The target is a DUF4878 domain-containing protein from Cardiobacterium hominis.

Target sequence: MKKLIQTLCLMIFATTLAACGEKASEKTPEEVVKIFATGFISGNPEKVFEYVDFEHLSSQTGESVEKLKEQFLDEAKKERESGTYSEGIEVKIKEVTINYEEKTATVEVTIINKKDKKEDTAPVKLIKTDRGWKVRNL

Starting binder: SNLQFMRLVMSQALADEPSIEGIREVVDYARDKARREPKSRRMIKFMLELARKIFTHRLENQPLSGESRARHEELVRMLTDMIAEVEEMERQ

Modelled complex:
């Protein structure tokens, strides 16, 4: 449950078409989703920032990019401290659908909490930018 | 699910023309979810606060028509009230 919440928070940051300042062009949609799903749990949530358009979210909220990143990291820290995902997750890619003409993709993913075996399945939507696939939840 | 809630919030908050009906759906979903899932309350509040920041920023920085301005003010009020409801649930 909360692993999916962390992943969905990342997807919220990537719901725009604006390009991220990072190079992610070599990653497939399913690789991007795996990075989002594991980022908060791994203790290295900064790797997820490559796939989030903080500049656009900054323009929409009036918050600086630095403050938005700080809030994101604080939520990730609180989630790790909860112990909910202390034994990790298993990520299963169920289906990948890519529309190259529209530059969109949908990755159906199941996240399994190894501690309590609870599962959450969700479609993760992505858009292809000139900087690679970005998570976009629409 | 949590995914459905977050998708609903972001689709409504980032819409070019956000609606009272859309944010009502967000608020109703948030209330039901916060009641059923106490562990989700922090995430729910974070999402509502993010949506409120988006609308507040528009009110402060965009030339909104009178109707659009009034609508955004109501959206902020609706989110503020729901955040307060969630905070009250957290105190229980």
């Amino acid at each position: 449950m909360k692993k999916l919440i962390q992943t969905l928070c990342l997807m919220i940051f990537a719901t725009t078409l604006a390009a991220c300042g990072e190079k992610a062009s070599e990653k497939t949609p399913e690789e991007v989703v795996k990075i989002f799903a594991t980022g908060f749990i791994s203790g290295n949530p900064e790797k997820v920032f490559e796939y989030v358009d903080f500049e656009h979210l900054s323009s929409q909220t009036g918050e600086s990019v630095e403050k938005l990143k700080e809030q994101f990291l604080d939520e990730a820290k609180k989630e790790r401290e909860s112990g909910t995902y202390s034994e990790g997750i298993e990520v299963k890619i169920k289906e990948v659908t890519i529309n190259y003409e529209e530059k969109t993709a949908t990755v159906e993913v199941t996240i399994i909490n190894k501690k309590d075996k609870k599962e959450d399945t969700a479609p993760v939507k992505l858009i292809k930018t000139d900087r690679g696939w970005k998570v976009r939840n629409l | 699910s949590n995914l459905q809630f977050m998708r609903l919030v972001m689709s409504q908050a980032l819409a070019d023309e956000p609606s009272i009906e859309g944010i009502r759906e967000v608020v109703d979903y948030a209330r039901d979810k916060a009641r059923r899932e106490p562990k989700s309350r922090r995430m729910i509040k974070f999402m509502l606060e993010l949506a409120r920041k988006i609308f507040t920023h528009r009110l402060e920085n965009q030339p909104l028509s009178g109707e659009s301005r009034a609508r955004h003010e109501e959206l902020v009020r609706m989110l503020t009230d729901m955040i307060a409801e969630v905070e009250e649930m957290e105190r229980q």

All structures and changes in binding described here are computed predictions, and none has been measured.

The first mutant changes K to R at position 53 and I to A at position 54 of the binder, which serves as the initial template. K53 packs against target T61 and E63 and hydrogen bonds to Q71, while I54 rests on target Q60. Predicted binding is reduced, and the template stays. No reliable pose emerges, so it is unclear whether the bulkier charged group or the shortened hydrophobic side chain is responsible.

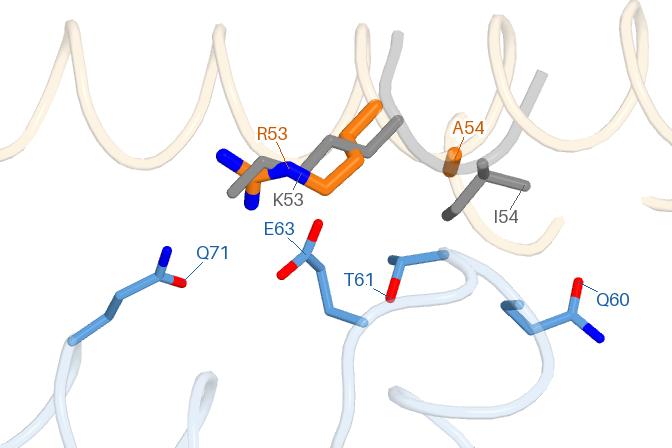
K to R at position 53 and I to A at position 54 near target Q60, T61, E63 and Q71, with old side chains gray, new ones orange and target residues blue. In every panel, a dashed line is a polar contact in that particular model; some don't hold up in repeat predictions, and the text doesn't count them.

Next comes L to W at position 3, in the binder's first helix, where the leucine touches target A122. This mutant ranks far higher and becomes the template. The binder shifts, W3 packs against target F36 and I111, and binder R7, L50 and I54 gain contacts with target A122, F72 and T61, respectively. The large indole ring probably reaches a hydrophobic patch that leucine cannot fill.

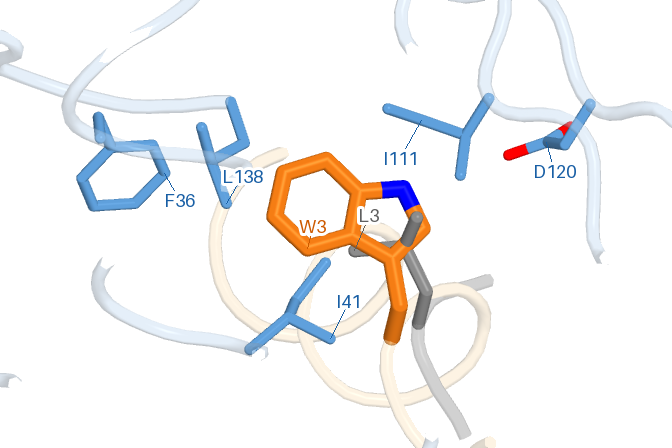
L to W at position 3 among target F36, I41, I111, D120 and L138, with the old binder laid onto the new pose.

Further along that helix, R to M at position 7 is paired with L to A at position 14. R7 lies against target A122 and L138, and L14 against Q60 and N137. The pair is predicted to destabilize the complex severely and is dropped. The binder cannot be placed with confidence; losing arginine's polar tip, leucine's bulk or both could be the cause.

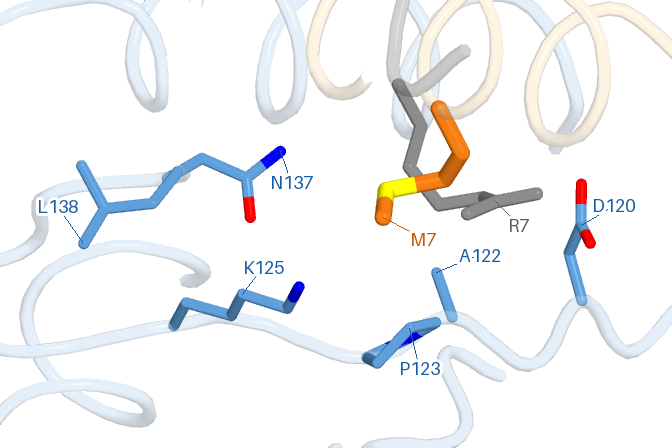
R to M at position 7 near target A122, K125, N137 and L138.

The following mutant has S to A at position 11 and M to R at position 43, in the third helix. S11 only grazes target L138, as M43 does target E75. It scores above the template and replaces it. A11 makes no lasting contact, while R43 forms a salt bridge with target E79. Charge pairing may help, though so may alanine's preference for helices.

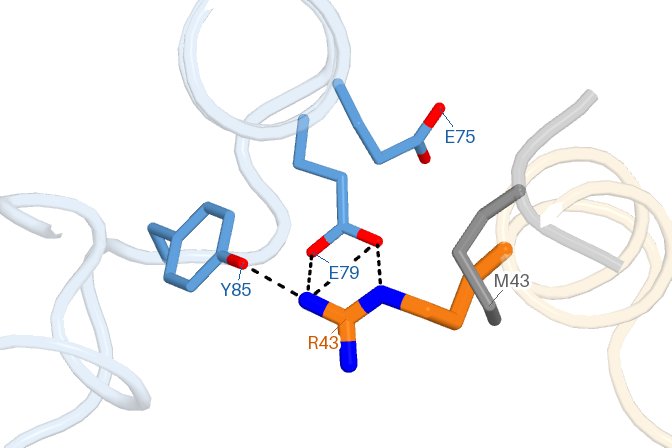
M to R at position 43 beside target E75, E79 and Y85.

F to M at position 46 now comes with K to N at position 53. F46 packs against target Q71, F72 and E75, and K53 touches T61 and forms a salt bridge with E63. Predicted binding is greatly reduced, so neither change is kept. M46 retains only E75, and N53 has no stable partner. Methionine lacks the ring's broad face and asparagine lacks lysine's reach and charge, so both plausibly contribute.

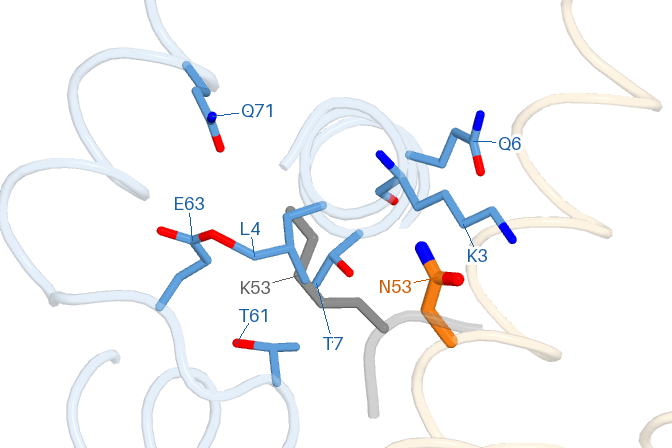
K to N at position 53 near target T61, E63 and Q71.

Another mutant combines W to P at position 3 with R to L at position 7. In this template W3 sits among target I41, V109, I111, D120, A122 and V124, and R7 hydrogen bonds to the backbone of target N137 and L138. It ranks far lower and is discarded. In a shifted pose, P3 touches target I41 and Y85, and L7 touches F36. Proline probably cannot fill the ring's space, and leucine's side chain cannot donate hydrogen bonds.

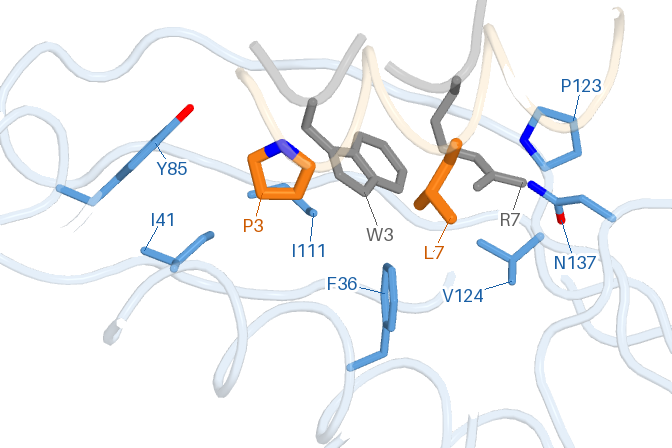
W to P at position 3 and R to L at position 7, with target F36, I41, Y85, I111 and N137.

In the third helix, L to A at position 50 joins K to L at position 53. L50 brushes target T61 and F72, while K53 pairs with target E63. These changes are predicted to be very harmful and are left behind. There is no dependable pose to inspect, but leucine cannot form the salt bridge, and alanine offers less surface for packing.

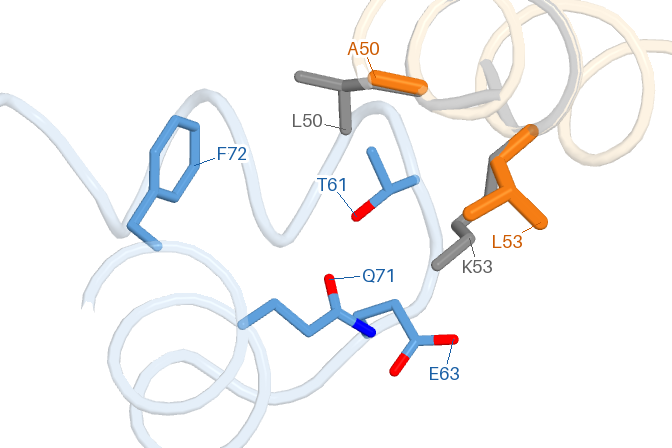
L to A at position 50 and K to L at position 53 near target T61, E63, Q71 and F72, overlaid on the template's pose.

W to E at position 3 alone replaces the ring that lies among target V109, I111 and V124. The mutant scores far below the template, which stands. No convincing pose is found. A carboxylate is likely a poor fit here, since it would give up water to sit among hydrophobic side chains and near the negative charge of target D120.

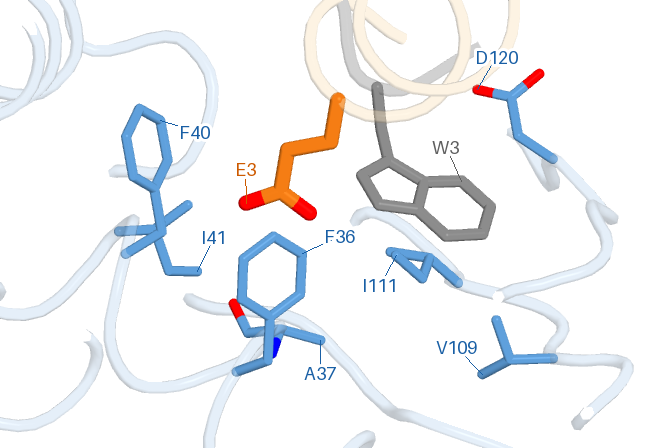
W to E at position 3, surrounded by target F36, I41, V109, I111 and D120.

The next changes are S to I at position 1 and M to P at position 10. S1, at the start of the chain, hydrogen bonds to target D120, and M10 packs against target L138. The mutant ranks lower and is not adopted. The pose shifts, leaving I1 just within reach of target E79 and P10 still on L138. The lost hydrogen bond may matter, as may proline's tendency to distort a helix.

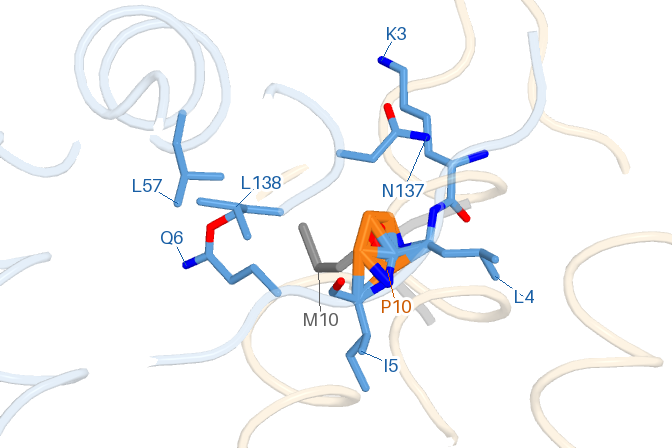
M to P at position 10 near target L57, N137 and L138.

Three changes arrive together: W to Q at position 3, F to V at position 46 and K to L at position 53. The old residues contact the target's hydrophobic patch, its F72 and its E63, respectively. Predicted binding is sharply reduced, and the template is retained. The pose is uncertain, and with two aromatic rings and a charge removed at once, no single loss can be blamed.

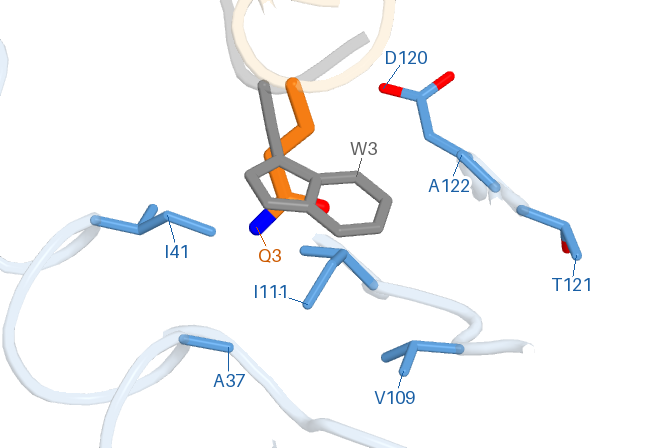
W to Q at position 3 near target I41, V109, I111 and A122, overlaid on the template's pose.

L to R at position 14 is then tried with R to Q at position 42. L14 touches target Q60; R42 forms a salt bridge with target E75 and hydrogen bonds to the backbone of K78. The combination is predicted to destabilize the complex strongly and is set aside. Q42 hardly reaches those partners. R14 hydrogen bonds to the backbone of target N137 but brings its positive charge close to K125, so repulsion may add to the cost.

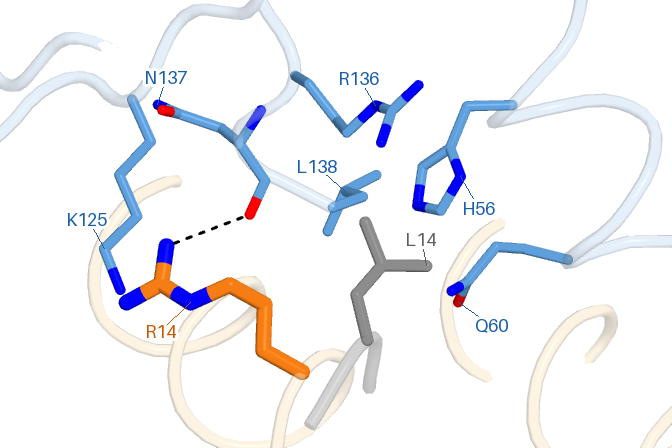
L to R at position 14 near target Q60, K125, N137 and L138.

A related mutant carries L to Y at position 14, R to Q at position 42 and K to H at position 53. The old side chains meet target Q60, E75 and E63, respectively. It ranks far below the template and goes no further. Without a trustworthy pose the cause stays open, although two residues that formed salt bridges are gone.

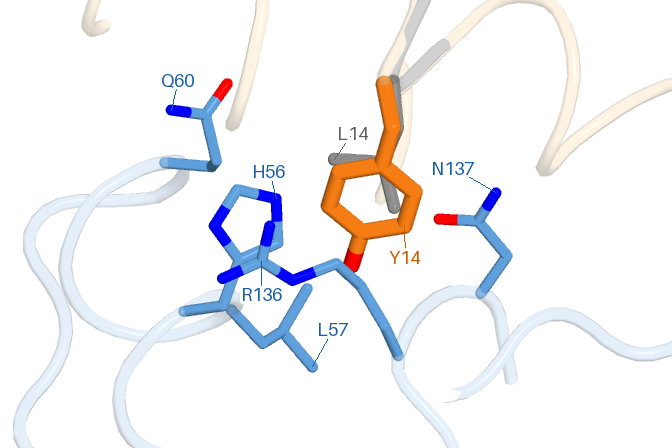
L to Y at position 14 near target H56, L57, Q60 and N137, overlaid on the template's pose.

W to M at position 3 is coupled with H to L at position 57. W3 occupies the hydrophobic patch, while H57 hydrogen bonds to the backbone of target S59 and packs along Q60, T61 and G62. The pair is predicted to be highly harmful, and the template remains. The binder finds no well-defined position. Hydrophobic character alone may be insufficient at position 3, and leucine also removes a hydrogen-bonding group at 57.

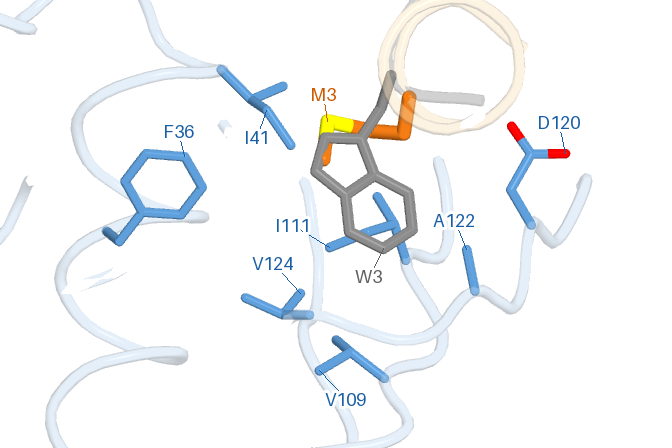
W to M at position 3 near target F36, V109, I111 and V124, overlaid on the template's pose.

R to Y at position 42 alters a single residue, the arginine that contacts target E75 and K78. Predicted binding is essentially unchanged, and the template keeps its arginine. Y42 packs against the same two residues and hydrogen bonds to target D74, while binder R43 takes up a salt bridge with E75. A charge at 42 thus seems dispensable when packing is preserved and a neighbor can compensate.

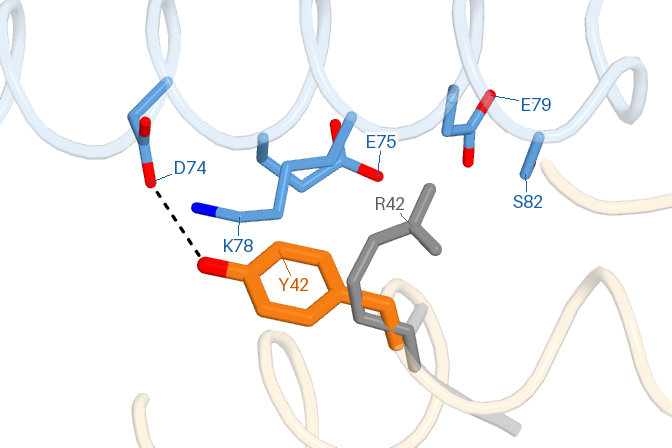
R to Y at position 42 beside target D74, E75, K78 and E79.

The next mutant has S to Q at position 1 and F to L at position 46. S1 hydrogen bonds to target D120, and F46 spans target Q71, F72 and E75. It scores well below the template, a large drop, and is rejected. Q1 only skims target N113 and K118, and L46 keeps just E75. Methionine showed the same narrowing at 46, suggesting that the ring matters, though the lost D120 bond may contribute too.

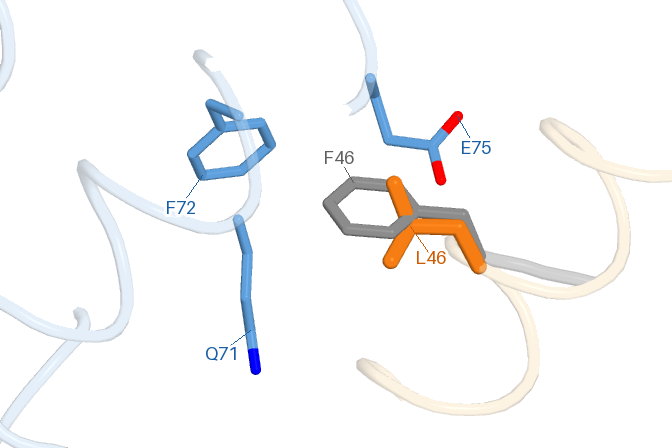
F to L at position 46 facing target Q71, F72 and E75.

R to L at position 7 returns, now with H to F at position 57. Both old side chains hydrogen bond to the target's backbone, R7 at N137 and L138 and H57 at S59. Predicted binding is much reduced, so the template holds. L7 packs against target A122, V124 and N137, and F57 against Q60, T61 and G62, but those hydrogen bonds are gone. Packing apparently cannot replace them at one or both sites.

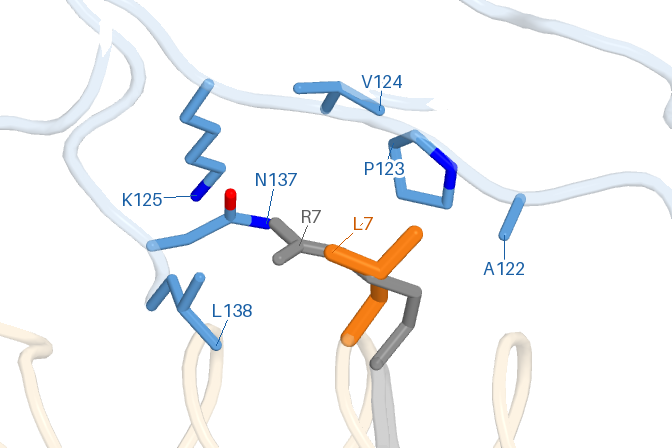
R to L at position 7 near target A122, V124, N137 and L138.

A further mutant combines L to F at position 14, R to D at position 43 and I to Y at position 54. L14 touches target Q60, R43 pairs with E79, and I54 packs against Q60 and T61. Together they are predicted to be harmless but no help, and are not carried forward. In a shifted pose, F14 meets target L57 and N137, D43 forms a salt bridge with K78 while sitting near the like-charged D74, and Y54 keeps isoleucine's partners. Gains and losses may cancel, and position 43 evidently need not be positive.

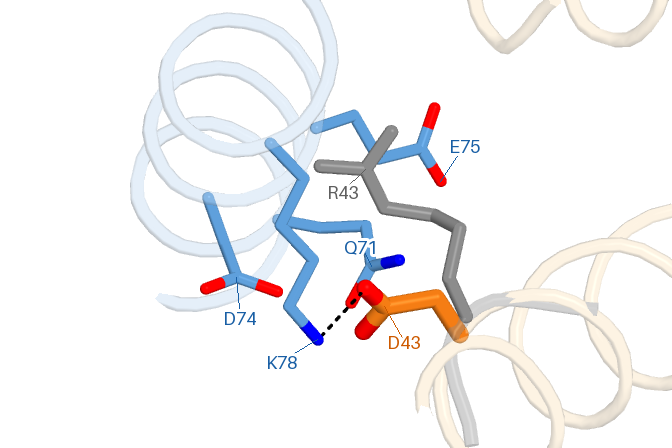
R to D at position 43 near target Q71, D74, E75 and K78, with the old binder laid onto the new pose.

M to N at position 6 accompanies H to N at position 57. M6 packs against target F40 and L138, and H57 lies along target S59 to G62. The changes are predicted to stabilize the complex and give a new template. N6 has little contact with the target, while N57 hydrogen bonds to the backbone of both S59 and Q60. Binder W3 also gains target A37, and binder Q4 bonds to the backbone of T121. Either the extra bond at 57 or better seating of the first helix could explain the gain.

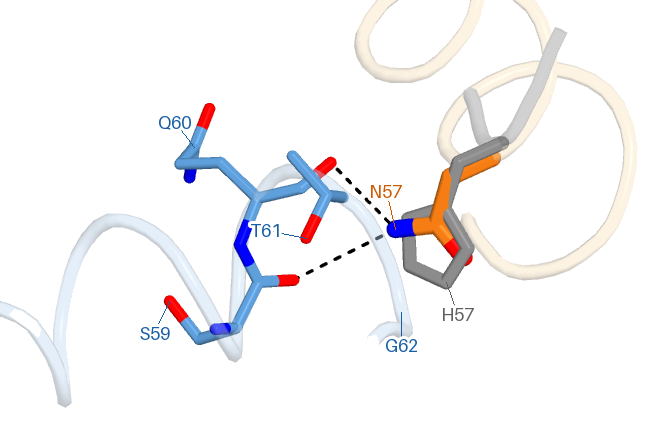
H to N at position 57 against target S59, Q60, T61 and G62.

From that template come A to S at position 11, R to V at position 43 and N to H at position 57. A11 has no steady partner, R43 pairs with target E79, and N57 bonds to the backbone of target S59 and Q60. Predicted binding is improved, and all three are kept. S11 hydrogen bonds to target N137, V43 makes only glancing contact, H57 resumes its earlier contacts, and binder W3 adds a backbone hydrogen bond to target D120. The first helix may be better anchored, but the changes cannot be credited separately.

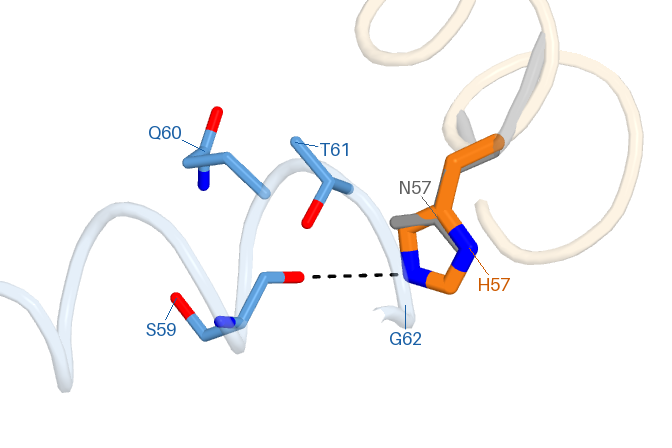
N to H at position 57 against target S59, Q60, T61 and G62.

This last mutant is the best design overall. It has a confidently predicted interface and ranks far higher than the starting binder, from which it differs only by W3, N6 and V43.

Final binder: SNWQFNRLVMSQALADEPSIEGIREVVDYARDKARREPKSRRVIKFMLELARKIFTHRLENQPLSGESRARHEELVRMLTDMIAEVEEMERQ

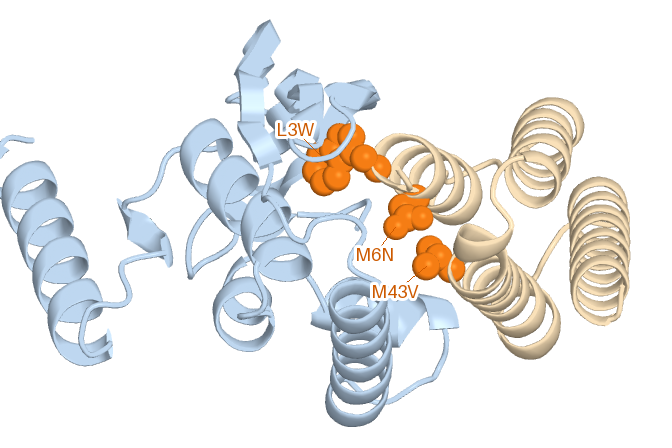
The final complex, with the target pale blue, the binder pale orange and side chains that differ from the start as orange spheres.

Above all, the predictions favor tryptophan at binder position 3, filling the target's hydrophobic patch around F36, V109, I111 and V124. It is the only change that gives a large predicted gain by itself, and every mutant that replaces it ranks far lower. Nearby they favor arginine at 7 to bond with the backbone of target N137 and L138, and serines at 1 and 11 that can reach target D120 and N137.

On the third helix, they favor phenylalanine at 46 against target F72, lysine at 53 beside target E63, and a hydrogen-bonding histidine or asparagine at 57 along target S59 to G62. These preferences rest on mutants with several changes and are less certain. Position 42 accepts arginine or tyrosine, and position 43 tolerates varied side chains. The predictions argue against a small or charged residue at 3, shrinking the ring at 46, and trading the polar groups at 7, 53 and 57 for purely hydrophobic ones. More tentatively, they disfavor proline within the first helix and a positive charge at 14, next to target K125.